Side-chain swaps in a nanobody designed against a YolD-like protein

A binder at this site on a YolD-like family protein from the Terrabacteria group faced a mixed chemical problem. The site consisted largely of strands, on which aliphatic and aromatic side chains lay beside polar and charged ones. Covering the nonpolar surface therefore also meant finding partners for polar groups that would lose their water. Every structure and every effect on binding described here was computed, and none was measured.

Target sequence: MSRGMKKFLPFASLKEQALFLAEMQQQKKRVEKPTLSEDQCAEINRVLSEYTGETVLIYYYNRGFIKTHQAKIKKIDTLYKRLVFTDLTVSFTNLLHIEII

Starting nanobody sequence: DVQLQASGGGSVQAGGSLRLSCVASQNIDDAASLGWYRQVPGSQRERVALIVDGGTIYAGSVEGRFTISRDNAKNSIYLQMNNLKPEDSAVYYCRAFYDRPYWGQGTQVTVSS

The two are predicted to dock like this:
Amino acid sequence: MSRGMKKFLPFASLKEQALFLAEMQQQKKRVEKPTLSEDQCAEINRVLSEYTGETVLIYYYNRGFIKTHQAKIKKIDTLYKRLVFTDLTVSFTNLLHIEII
Amino acid sequence: DVQLQASGGGSVQAGGSLRLSCVASQNIDDAASLGWYRQVPGSQRERVALIVDGGTIYAGSVEGRFTISRDNAKNSIYLQMNNLKPEDSAVYYCRAFYDRPYWGQGTQVTVSS
């Protein structure tokens, strides 16, 4: 469901209305992409520059949501400005926070 | 701006238990993670427990003894600490990550042998 308004179904059964309302309530609000402070950027750069193969927990922006991912980094790709994991690739511009687990 | 208020610290003998609480000023359902960190003077703040999508993460030194939990209706995060050891003595900080990390003011835990 998009972040726009969703019209209620005027002839839906009580069961269908309850399922629809539950689905709407489960959707998280979309947020704007956060702007990082200089300190936040410096911390990310420090962790990446010192990386030696540990499992990390990252926070990243993805199409209106802030998500987490826990894995070892497969490649820190400075040419294409992205973090590569086995099952995920995150652009540096979408990386909000990183910490060693 | 998000405010977090930590409480429940105190002094206990080794083997004892404490429960820490943290109340957030913003709906904790909106957080990407909720957690507890601790710091001993002169050391870096270390992660104790986190709730993230897909589960919980515990520091190895506390696994099996500490339990993080949440009560969304009270906008509260808890840390149940059992079988406390002197090395658990620290200032404990709750953290909620929304667009960035927000920290509580800390609550002191002191475990004597």
């Amino acid at each position: 469901m998009s972040r726009g308004m969703k019209k209620f179904l005027p002839f839906a059964s009580l069961k269908e209305q309850a399922l629809f309302l539950a689905e709407m309530q489960q959707q998280k609000k979309r947020v704007e992409k956060p702007t990082l402070s200089e300190d936040q950027c410096a911390e990310i750069n420090r962790v990446l520059s010192e990386y030696t193969g540990e499992t990390v927990l990252i926070y990243y922006y993805n199409r209106g949501f802030i998500k987490t991912h826990q894995a070892k980094i497969k490649k820190i790709d400075t040419l294409y400005k992205r973090l590569v994991f086995t099952d995920l690739t995150v652009s540096f511009t979408n990386l909000l926070h990183i910490e060693i687990i | 701006d998000v405010q977090l208020q930590a409480s429940g610290g105190g002094s206990v003998q080794a083997g004892g238990s404490l429960r820490l609480s943290c109340v957030a000023s913003q709906n904790i359902d909106d957080a990407a993670s909720l957690g507890w960190y601790r710091q001993v003077p002169g050391s870096q703040r270390e992660r104790v427990a986190l709730i993230v999508d897909g589960g919980t993460i515990y520091a190895g030194s506390v696994e099996g003894r500490f339990t993080i939990s949440r009560d969304n209706a009270k906008n509260s995060i808890y840390l149940q600490m059992n079988n406390l050891k002197p090395e658990d003595s620290a200032v404990y900080y709750c953290r909620a990550f929304y667009d960035r990390p927000y920290w509580g003011q800390g609550t002191q835990v002191t475990v004597s042998s």

Residues were numbered sequentially along each chain, without an antibody numbering scheme. In the starting model, binder A32, S33 and F97 gathered around target Y59, which formed hydrogen bonds with binder S33 and R95. Target E99 paired with binder Y37, R47 and R95, while binder V52 and I57 covered target L57, Q70 and I101. Each trial made one swap in the running best, initially the starting design, and was compared with it.

Trial 1. L50->I, in CDR2, gave a far poorer predicted binder. The leucine had only grazed target L57, Y59 and E99, yet with isoleucine no reliable binding arrangement emerged. Branching closer to the backbone may have disturbed the fit beside these central target residues.

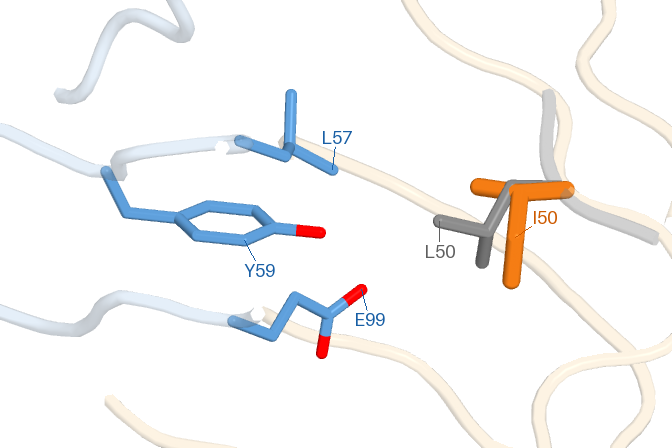
L50->I superposed on the earlier pose near target L57, Y59 and E99, with the old side chain gray, the new one orange and target residues blue. Only one of the repeated predictions is pictured each time, with dashes for its possible hydrogen bonds; the description keeps to bonds found in a majority of the models.

Trial 2. R100->S, in CDR3, underperformed in silico. Arginine and serine both made only marginal contact with Q40, in a target helix, so the contacts did not explain the loss.

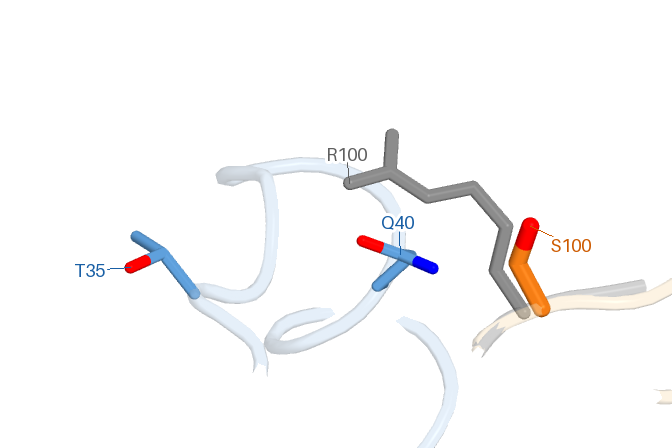
R100->S with target T35 and Q40.

Trial 3. With L50->V in CDR2, the design came out far behind in the prediction. Leucine's light contacts with target L57, Y59 and E99 gave way to a complex that could not be modelled with confidence. Valine is shorter than isoleucine but shares its beta branch, suggesting that hydrophobicity alone was insufficient here.

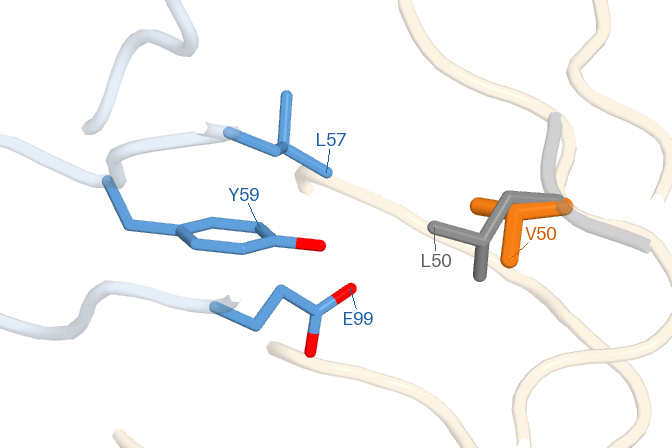
L50->V superposed on the earlier pose, with target L57, Y59 and E99.

Trial 4. The CDR3 swap Y98->F was predicted to be deleterious. Either ring merely brushed target I66. The only chemical difference was the hydroxyl, which had no evident partner on the target, and its role remained unexplained.

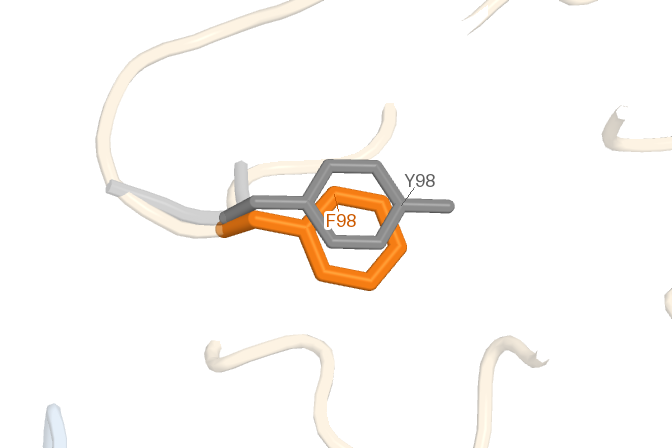
Y98->F, with no target residue near enough to draw.

Trial 5. F97->L, also in CDR3, yielded a poorer predicted binder. Phenylalanine had rested against target Y59 and H97, whereas leucine lay against target E23 and Q27 in a different binding pose. The aromatic ring may have helped to seat the nanobody on the strands.

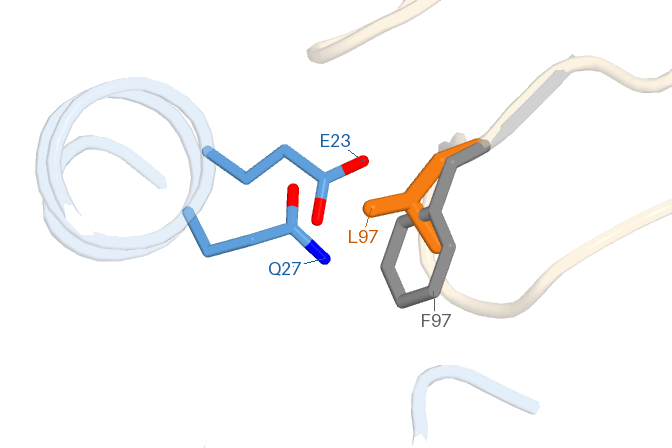
F97->L, with the old binder superposed on the new pose beside target E23 and Q27.

Trial 6. S33->T, in CDR1, underperformed by a wide margin in silico. Serine had both packed against and hydrogen-bonded to target Y59, but the variant could not be placed reliably on the target. Since threonine retains a hydroxyl, its extra methyl group was a plausible source of crowding.

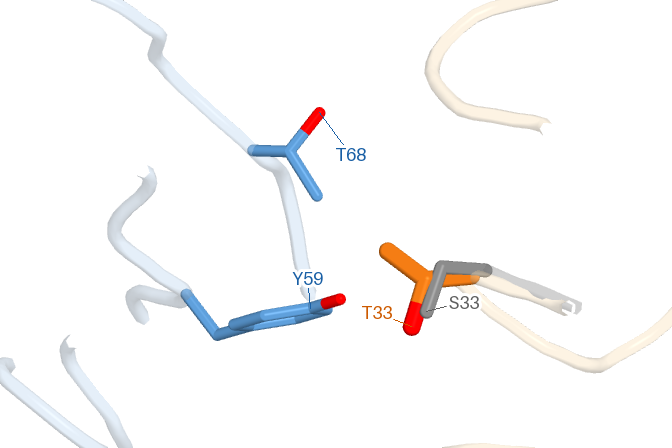
S33->T superposed on the earlier pose, with target Y59 and T68.

Trial 7. L50->M in CDR2 was predicted to be strongly deleterious. Methionine pressed against target L57, which leucine had only skimmed along with Y59 and E99, but binder I57 lost its packing on target Q70 and I101. With branched and unbranched replacements all faring badly, leucine's particular shape appeared to support the surrounding interface.

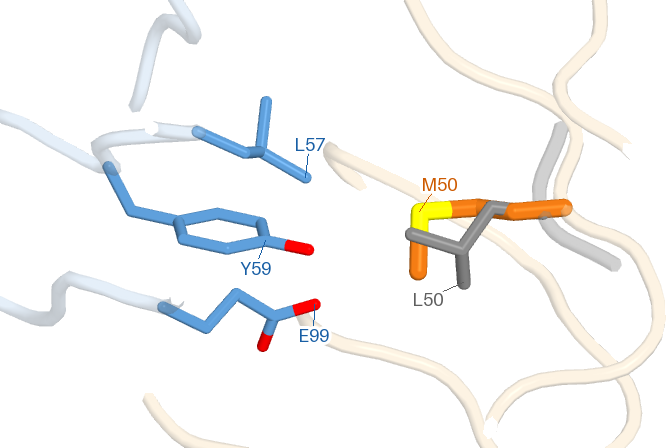
L50->M with target L57, Y59 and E99.

Trial 8. D29->S, in CDR1, came out ahead in the prediction and was carried forward as the running best. Aspartate had made no persistent contact with the target, while serine lightly touched K28 in a target loop. So faint a contact hardly explained the gain, although losing the charge might have let CDR1 settle differently.

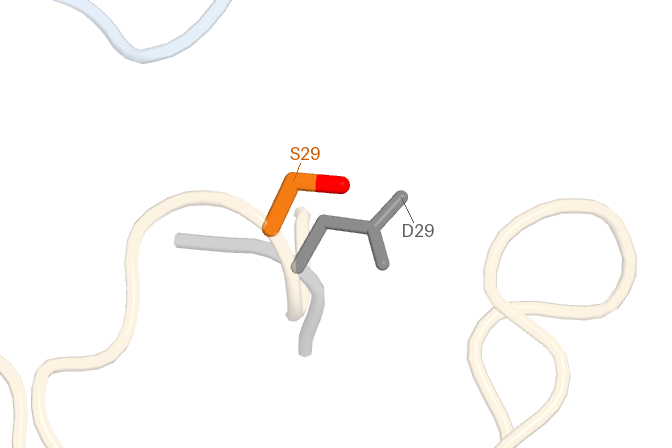
D29->S, with no target residue near enough to draw.

Trial 9. D99->T, in CDR3, produced a better predicted binder and joined S29 in the running best. Aspartate had packed against target P34; threonine kept that contact and also reached target I66. An uncharged side chain with a methyl group probably suited these nonpolar neighbours better than a carboxylate, which is costly to remove from water.

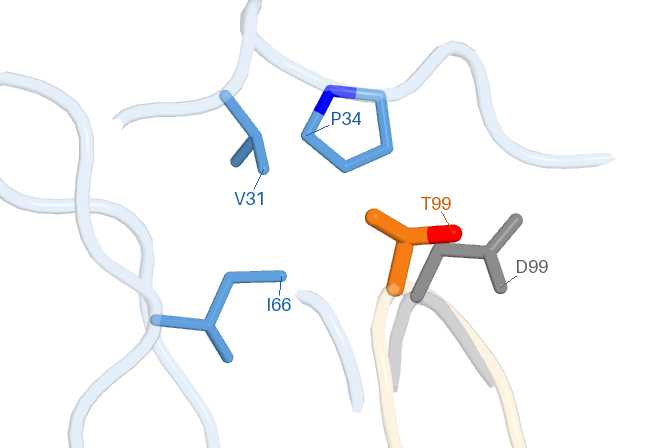
D99->T with target V31, P34 and I66.

Trial 10. R100->L in CDR3 was predicted to be neutral, and arginine was retained. Leucine, like arginine, only skirted target Q40. A positive charge thus seemed dispensable at this position.

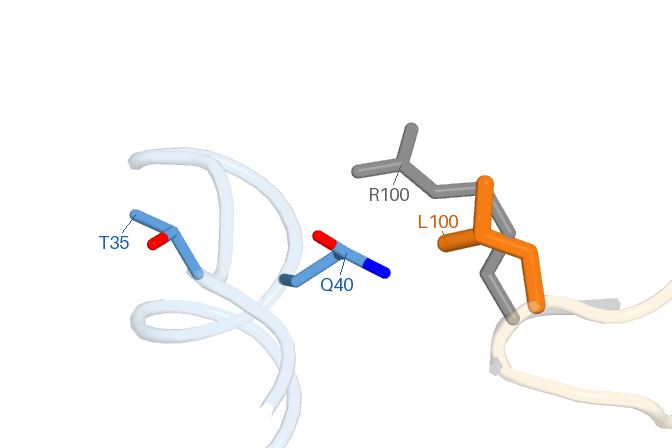
R100->L with target T35 and Q40.

Trial 11. The CDR3 swap Y98->D made a much poorer predicted binder. Tyrosine's contact with target I66 had been slight, yet the aspartate variant had no dependable pose. Taken with the milder loss for phenylalanine, this suggested that both ring and hydroxyl mattered, perhaps to the shape of CDR3 itself.

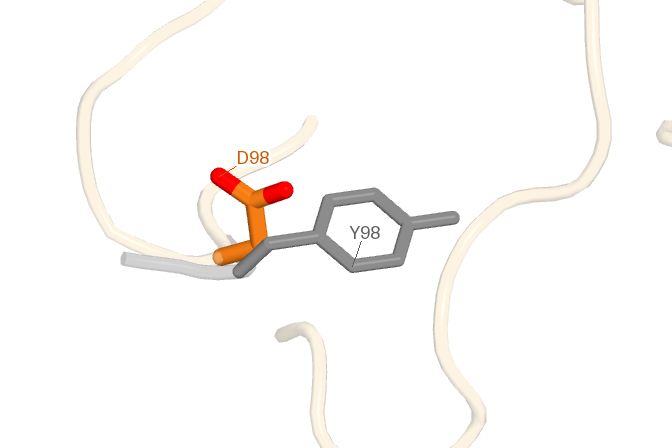
Y98->D, with no target residue near enough to draw.

Trial 12. R100->Y, in CDR3, came out about level in the prediction, leaving the running best unchanged. Tyrosine packed against target Q40, which arginine had scarcely reached, but the fuller contact brought no evident benefit.

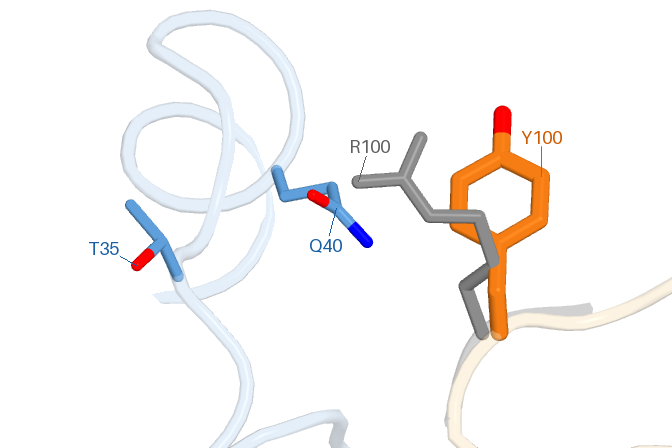
R100->Y with target T35 and Q40.

Trial 13. S33->L in CDR1 fell far behind in the prediction. Serine's packing and hydrogen bond with target Y59 were replaced by no credible binding arrangement. Leucine adds bulk and lacks a hydroxyl; together with the threonine result, this pointed to little spare room beside the target's tyrosine.

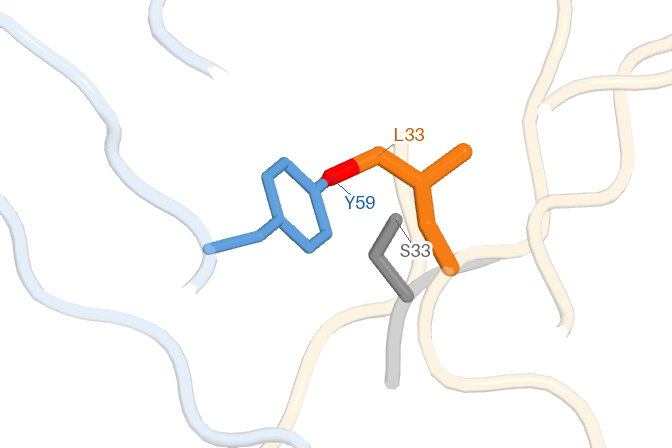
S33->L superposed on the earlier pose, with target Y59.

Trial 14. R100->P, in CDR3, underperformed severely in silico. The glancing contact with target Q40 persisted and offered no explanation. Proline restricts the backbone and removes its amide hydrogen, so it may have distorted a loop that accepted the larger leucine and tyrosine.

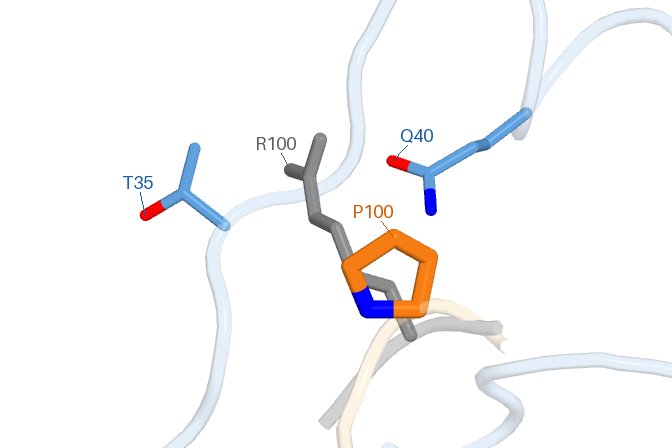
R100->P with target T35 and Q40.

Trial 15. F97->L in CDR3, now made alongside S29 and T99, was predicted to be strongly deleterious. This time leucine kept phenylalanine's contacts with target Y59 and H97. However, binder V52 left target L57, and binder D53 lost the backbone-mediated hydrogen bonds to target T68 present in the running best. In both backgrounds, then, the ring appeared to help position the whole nanobody.

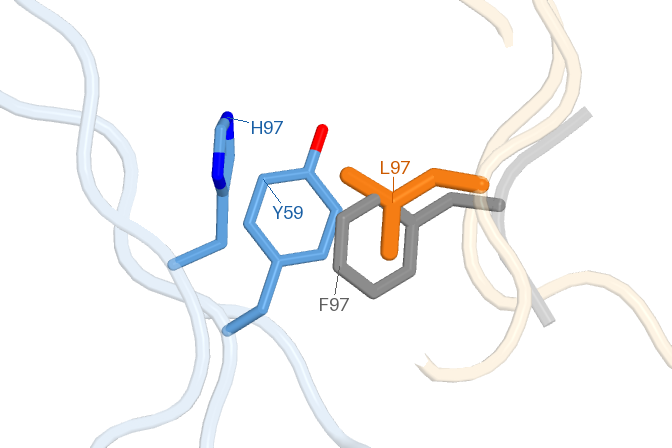
F97->L with target Y59 and H97.

Trial 16. With A32->F in CDR1, the design became a far poorer predicted binder. Alanine had nestled against target Y59 and I66, whereas phenylalanine packed only against I66. Binder R47 lost its salt bridge to target E99 and its hydrogen bond to the backbone of target I100, and the backbone of binder D53 lost its bond to target T68. The bulky ring probably pushed the two surfaces out of alignment.

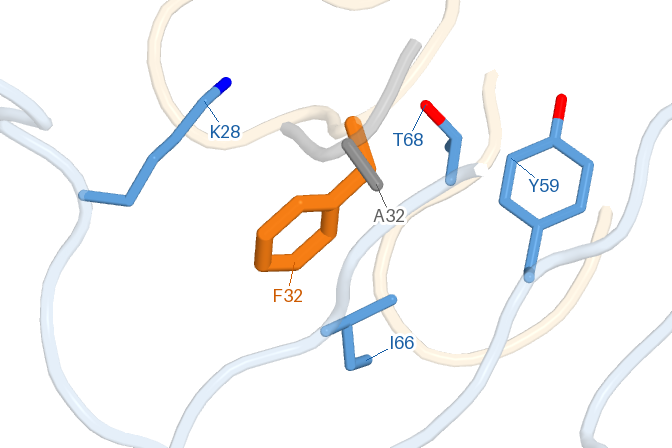
A32->F with target K28, Y59, I66 and T68.

The best design overall carried D29->S and D99->T. It was a far better predicted binder than the starting nanobody, and its interface was modelled with confidence. Besides the starting contacts and that of binder T99 with target I66, it showed hydrogen bonds from the backbone of binder A31 to target K28 and between binder D53 and target T68. These could not be assigned to either swap alone.

Final nanobody sequence: DVQLQASGGGSVQAGGSLRLSCVASQNISDAASLGWYRQVPGSQRERVALIVDGGTIYAGSVEGRFTISRDNAKNSIYLQMNNLKPEDSAVYYCRAFYTRPYWGQGTQVTVSS

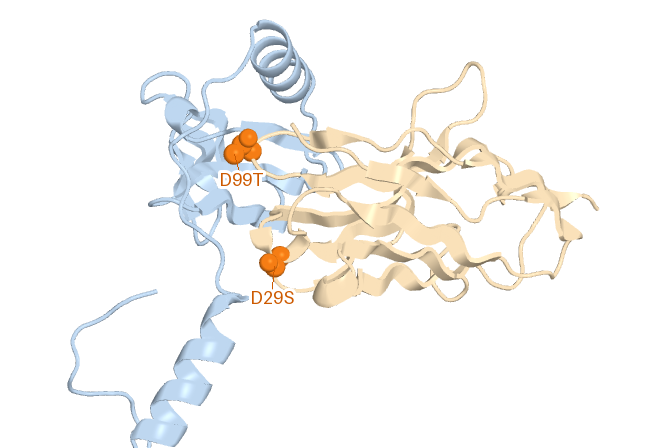
The final complex, with the target pale blue, the binder pale orange and the side chains that differ from the start as orange spheres.

For this target, the predictions favored a close fit around its Y59: a small residue at binder position 32, serine at 33, an aromatic ring at 97 and leucine at 50. The models also rested on binder Y37, R47 and R95 meeting target E99, on D53 bonding to target T68, and on V52 and I57 covering nonpolar strand surface, although none of these was varied. At the margins, the predictions preferred uncharged serine at binder position 29, threonine at 99 beside target P34 and I66, and tyrosine at 98. Position 100 accepted arginine, leucine or tyrosine, but disfavored serine and especially proline. The main changes to avoid were added bulk at 32 or 33, a reshaped side chain at 50, and loss of the ring at 97 or 98.